Client: A tryptophan sits on the sheet of my target, small ribosomal subunit protein bS6 from Desulfuromonas, and a minibinder's strands lie across that face.

Target: MRTYETIYIVHPEIVGDGYQAIVEKFKGILEGLKANVLKVDEWGTRKLAYPVKKQGRGTYVLMAYEAAADVIAELERRMRINENVIKFQTVLLENGYQETVPAAGETEGAEDVEEEVEDNE

Starting binder: GIKERIAEIVKKRLPDVESVFVFIDYDEDEDIYYVDVIYRRGGEWRELAVFIKKGRLSHIMVDDEAYEDLDEVPDELRGIAKDIDEELKLNR

Co-folded model of the target and the binder:
């Protein structure tokens, strides 16, 4: 079992219940394949850097999850055949999942600034 | 692979980056490579896109702002964009 992140982009015309059905579908696929879904982060609809399948906008969704490696192949196969998913990619998180905290955390932001007076590596 | 090499360029230049996604697409009609880097830094998702038309860097986008002159790109991202351009030249 390893930790992965998959980002996928939904066609911008898919909104409301149709959009939610897609989000629940891929979460359900992971759960049905015995993955442990850690987070579903809906980044929202935004402008694309370049047209994808003739769309200038897309709705980004990120899933973080723990799964066996063969789960990735099936998830991506299901995304590839879905007409409403215009783009996707999965990456391995070698150091595991780190939760995003609004004020503080193990991640970045201003961590070096906050630690400057005591961390003298 | 080239996607992994580009991700390493980003991680090297931005050691505080948390997640990096690299998309590479090619438009045969316009002869444009799109290198789209979506990354998470400081709890926020950011985007750097590099456009290479007919073997030449045509422009880059930082989030939703386009830059045709690399000197106008924010300093920390300029190095990344240059390294991506060089990486694609080695694979062309």
């Amino acid at each position: 079992m390893r930790t992965y992140e998959t980002i996928y982009i939904v066609h911008p015309e898919i909104v409301g219940d149709g959009y939610q059905a897609i989000v629940e579908k891929f979460k359900g696929i992971l759960e049905g394949l015995k993955a442990n879904v850690l987070k579903v982060d809906e980044w929202g609809t935004r402008k694309l850097a370049y047209p994808v399948k003739k769309q200038g906008r897309g709705t980004y969704v990120l899933m973080a999850y723990e799964a066996a490696a063969d789960v990735i192949a099936e998830l991506e196969r299901r995304m590839r055949i879905n007409e409403n998913v215009i783009k996707f990619q999965t990456v391995l998180l070698e150091n595991g999942y780190q939760e995003t905290v609004p004020a503080a955390g193990e991640t970045e932001g201003a961590e070096d600034v906050e630690e400057e007076v005591e961390d003298n590596e | 692979g080239i996607k992994e090499r580009i991700a390493e360029i980003v991680k090297k230049r931005l050691p505080d980056v948390e997640s990096v996604f690299v998309f590479i697409d090619y438009d045969e009609d316009e002869d444009i490579y799109y290198v789209d880097v979506i990354y998470r830094r400081g709890g926020e998702w950011r985007e750097l896109a590099v456009f290479i038309k007919k073997g030449r860097l045509s422009h880059i986008m930082v989030d939703d702002e386009a830059y045709e002159d690399l000197d106008e790109v924010p300093d920390e991202l300029r190095g990344i964009a240059k390294d991506i351009d060089e990486e694609l030249k080695l694979n062309r």

Consultant: Every structure and outcome here is a computed prediction, with no laboratory measurement behind it.

Client: Binder Y34 rests against target Y50. True or false: Y34F is predicted to outperform the starting design.

Consultant: False, they tie. F34 keeps that contact, so the hydroxyl seems dispensable. The starting design remains the incumbent, our best so far.

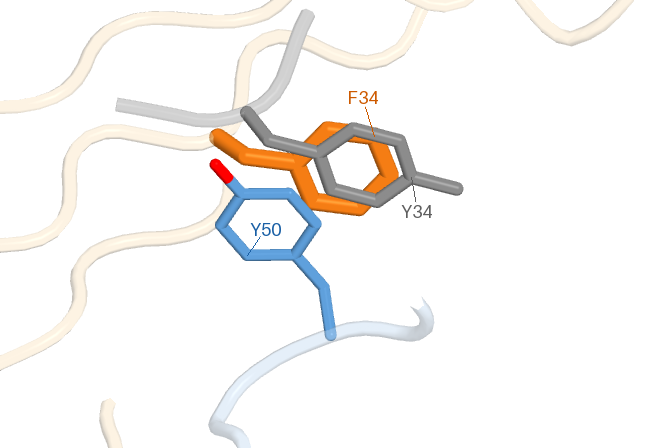
Y34F beside target Y50, with the old side chain gray, the new one orange and target residues blue. Here and below, any dashes link polar atoms that lie close in one sampled model; the text goes by what most predictions agree on, which may be fewer bonds.

Client: Binder F21 nestles among target E5, I7, L62, Q89 and V91. What does F21Y do to predicted affinity?

Consultant: Lowers it. Y21 hydrogen-bonds to target E5 but leaves I7, Q89 and V91 as the pose shifts. Satisfying the hydroxyl probably costs nonpolar packing.

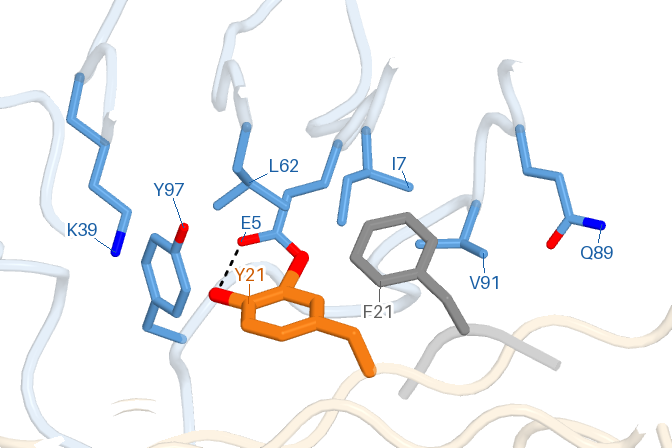
F21Y with target E5, I7, L62, Q89 and V91.

Client: Do K3E, F21P, W45S and G79N together leave modelled binding intact? Besides F21's contacts, binder K3 grazes target Q89, W45 meets target W43 and L62, and G79 has no steady partner.

Consultant: No, they impair it, and no reliable pose emerges. Proline suits strands poorly and serine offers little packing, but the blame can't be apportioned.

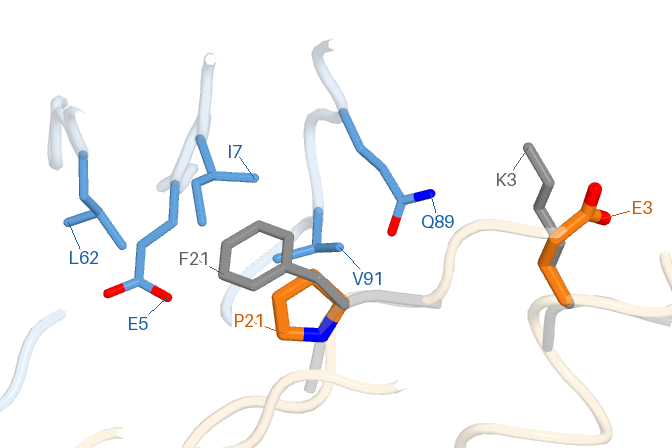
F21P and K3E laid onto the earlier pose, near target I7, Q89 and V91.

Client: Binder E18 has no lasting target contact. Summarise the consequence of E18Q.

Consultant: Enhanced predicted binding, making this the incumbent. The pose shifts, and binder Q18 and R40 both hydrogen-bond to target Q98's backbone. Binder R40 also reaches target Y97, and binder I38 target I7. An amide can donate a hydrogen bond where a carboxylate cannot, which may help.

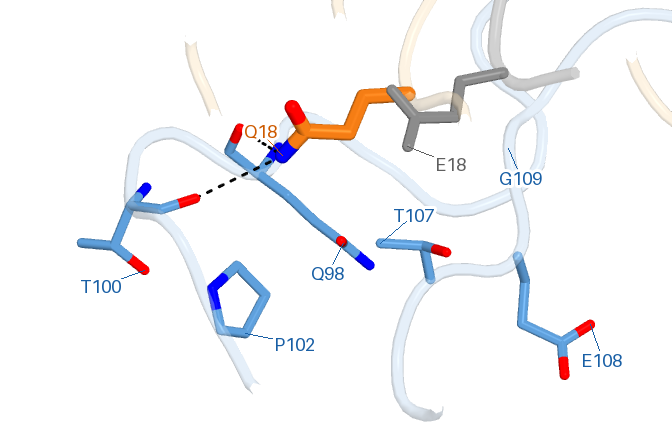
E18Q near target Q98 and T100.

Client: Binder F21 now touches target T6 too. If I order F21A, should I expect better or worse binding?

Consultant: Worse, by prediction. A21 only brushes target I7, Q89 and V91, and binder V22 loses its backbone hydrogen bond to target Q89. A methyl seems too small for this patch.

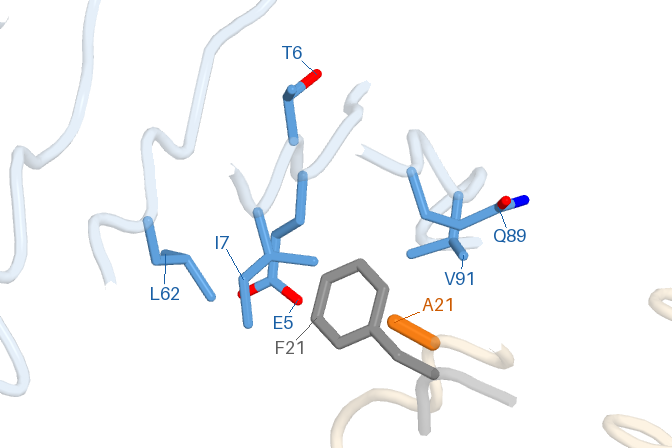
F21A with target E5, T6, I7, L62, Q89 and V91.

Client: This round combines F21L, F23H, D25N and Y34D. Binder F21 covers that patch, and F23 lies against target I7, K87, F88 and Q89. Binder D25 and Y34 touch target Y50, with D25 also salt-bridging target K87. True or false: this beats the incumbent.

Consultant: False, predicted binding is far worse, with no dependable pose. Changing so much aromatic surface at once plausibly undoes the packing, though no substitution is isolated.

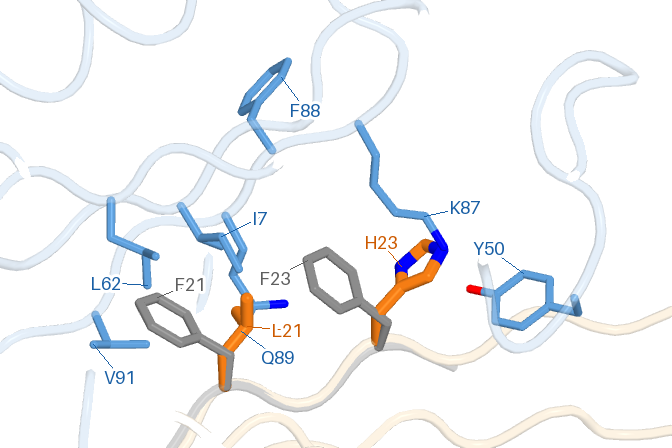
F21L and F23H laid onto the earlier pose, near target I7, K87 and Q89.

Client: What do E8Y, F23T, F51M and D64N do to affinity? Binder E8 has no steady partner, F23 sits as before, F51 touches target A49, and D64 pairs with target R46.

Consultant: They lower predicted affinity. T23 hydrogen-bonds to target Y50 and K87 but abandons I7, F88 and Q89. Binder Y8 and M51 hold no contact, and N64 loses the salt bridge. Any of these losses could contribute.

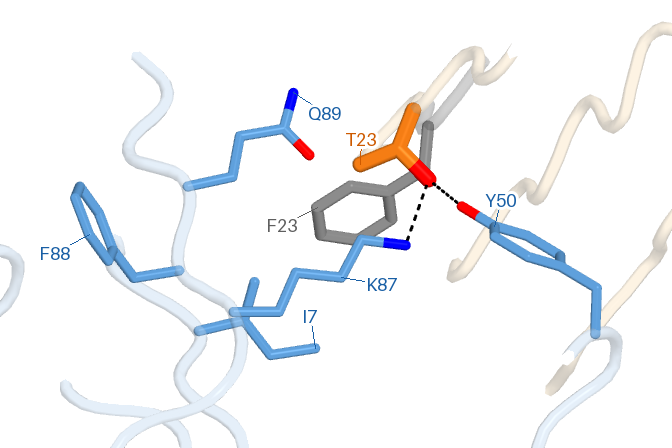
F23T with target I7, Y50, K87, F88 and Q89.

Client: Does F23W, enlarging the ring against target I7, K87, F88 and Q89, leave binding intact?

Consultant: Yes, essentially untouched in the prediction. W23 keeps the same partners, so extra bulk appears tolerated but unrewarded. F23 stays.

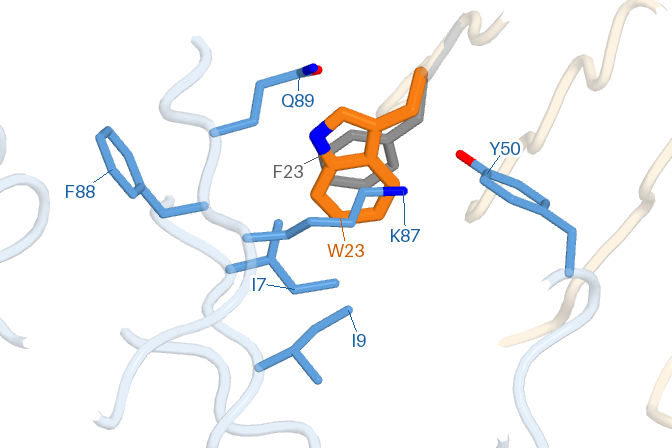
F23W with target I7, K87, F88 and Q89.

Client: Summarise E4Y, F23Y, D36E and R40Y together. Binder E4 lacks a steady contact, F23 is as before, and D36 touches target Y50. Binder R40 salt-bridges target E5 while holding Y97 and Q98.

Consultant: Greatly reduced predicted binding, without a trustworthy pose. Losing the arginine's network is one suspect, but the other substitutions could matter too.

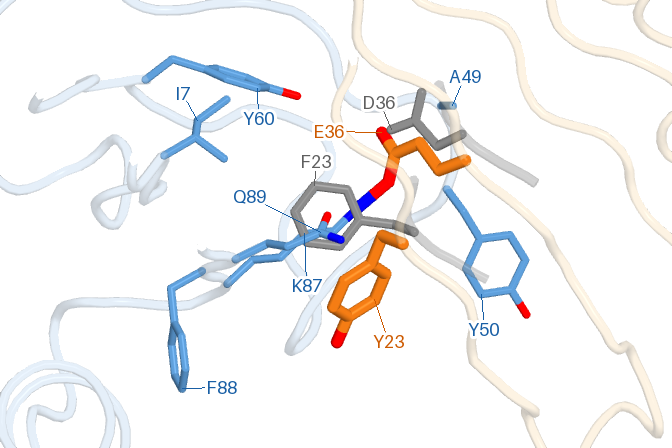
F23Y and D36E near target I7, Y50 and K87.

Client: Would a variant with E4L, F21Y, F23I and F51Q bind better or worse? It alters the binder's unengaged E4 and the rings lying over target I7, Q89 and A49.

Consultant: Far worse, as computed, and its placement is uncertain. F21Y is already unfavorable alone in the starting design, and removing the other rings may compound that.

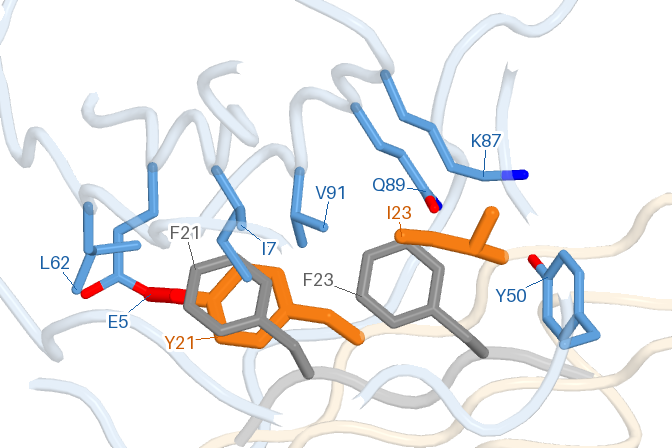
F21Y and F23I near target E5, I7, K87 and Q89.

Client: Binder W45 touches target E5, W43 and L62 and hydrogen-bonds to D41. True or false: W45L outperforms the incumbent.

Consultant: True, by prediction, and it is carried forward. In a shifted pose, L45 fits against target W43, Y60 and L62 and makes a backbone hydrogen bond to R46. Target K87 swaps its salt bridge from binder D25 to D36. The smaller side chain may let the strand settle closer.

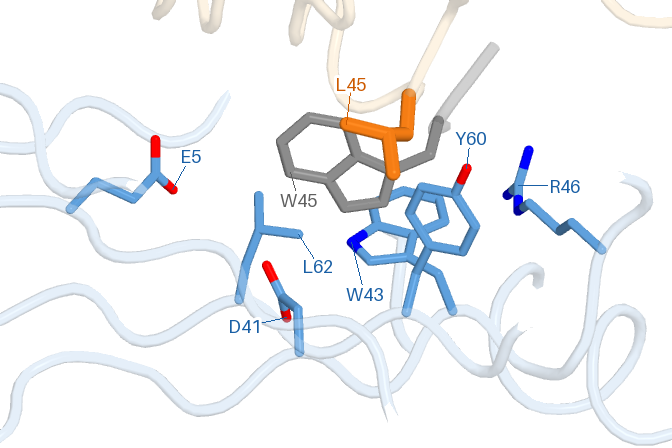
W45L with target D41, W43, R46, Y60 and L62.

Client: With binder L45 in that spot, what does L45V do to affinity?

Consultant: Predicted affinity falls sharply. V45 keeps only target W43 and loses the backbone bond. Shorter and branched nearer the backbone, valine probably can't reach as leucine does.

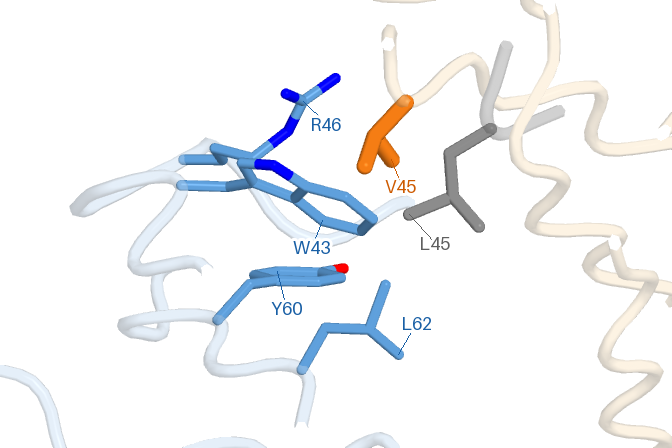
L45V with target W43, R46, Y60 and L62.

Client: Binder D64, in a loop, now just skims target K47. Does D64A leave binding intact?

Consultant: Yes, modelled binding holds steady. A64 leans on target K47, apparently a peripheral contact. The incumbent stands.

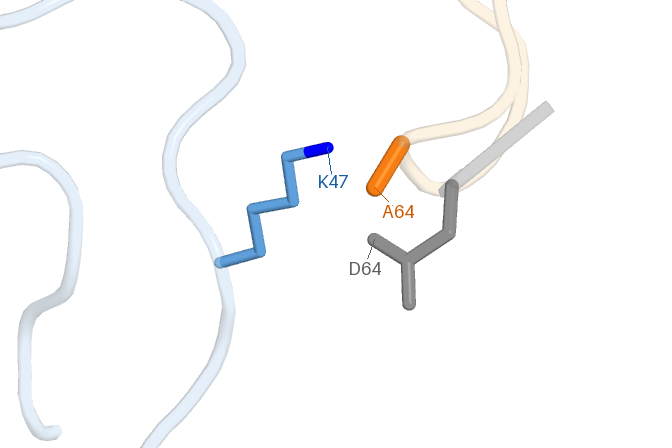
D64A beside target K47.

Client: Binder I38 contacts target I7 and Y60. Summarise I38V.

Consultant: Unaltered predicted binding, so I38 stays. V38 keeps target I7 but loses Y60, suggesting that contact adds little.

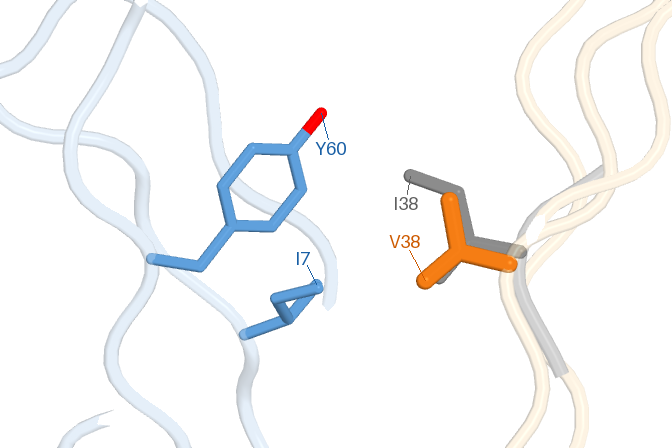
I38V with target I7 and Y60.

Client: I'm considering ordering K11Y, Q18E, M61K and G79N together. Binder K11 and G79 have no steady partners, Q18 bonds to target Q98's backbone, and M61 touches target A49. Better or worse?

Consultant: Better predicted binding, and a new incumbent. K61 still touches target A49 and adds a hydrogen bond to its backbone. The restored E18 meets target E99 instead of Q98, while binder Y11 and N79 remain unengaged. The lysine's bond is a plausible contributor, but no substitution can be credited alone.

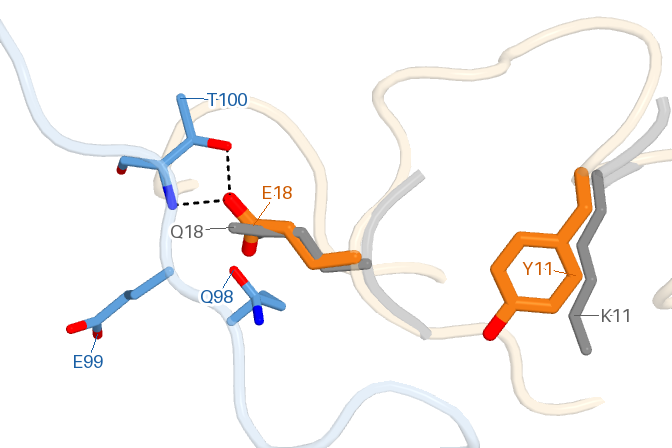
Q18E and K11Y with target Q98, E99 and T100.

Client: Binder F51 rests on target A49. True or false: F51M outperforms the incumbent.

Consultant: False, it is predicted to bind far worse. M51 holds no steady contact. Binder K61 gains bonds to the target backbone, but binder D36 slips off target Y50, and binder R40 and L45 off target L62. The ring may brace the wider interface.

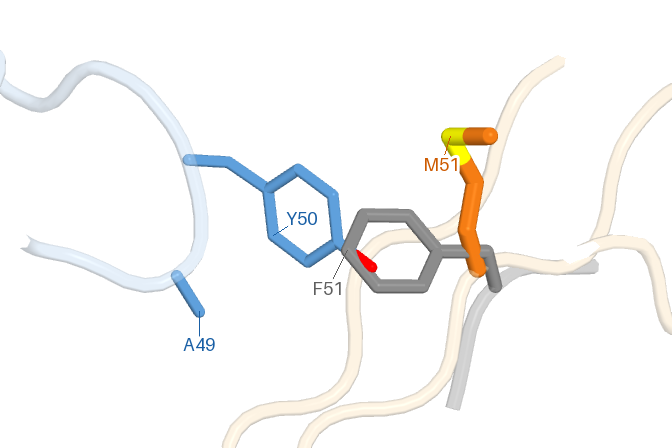
F51M with target A49 and Y50.

Client: Which design is best overall?

Consultant: The one carrying K11Y, W45L, M61K and G79N, with position 18 back to glutamate. It has a confidently modelled interface and far better predicted binding than the start.

Final binder: GIKERIAEIVYKRLPDVESVFVFIDYDEDEDIYYVDVIYRRGGELRELAVFIKKGRLSHIKVDDEAYEDLDEVPDELRNIAKDIDEELKLNR

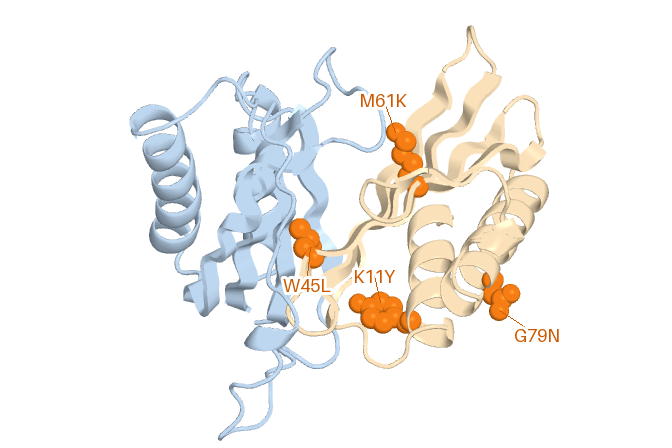
The final complex, target pale blue and binder pale orange, with side chains that differ from the start as orange spheres.

Client: So what does this target want from a binder?

Consultant: The predictions favor a sheet with a nonpolar centre: phenylalanine at binder 21 over target I7, Q89 and V91, phenylalanine or tryptophan at 23 against target K87 and F88, leucine at 45 among target W43, Y60 and L62, and phenylalanine at 51 on target A49.

Around these, the best design has polar contacts whose separate worth is untested: binder S19 and R40 with target E5, binder D25 with target Y50, binder D36 with target K87, and binder K61 with target A49's backbone.

The binder tolerates trimming at 34, 38 and 64. The predictions argue against shrinking or hydroxylating its ring at 21, valine at 45, methionine at 51, and replacing several interface aromatics at once.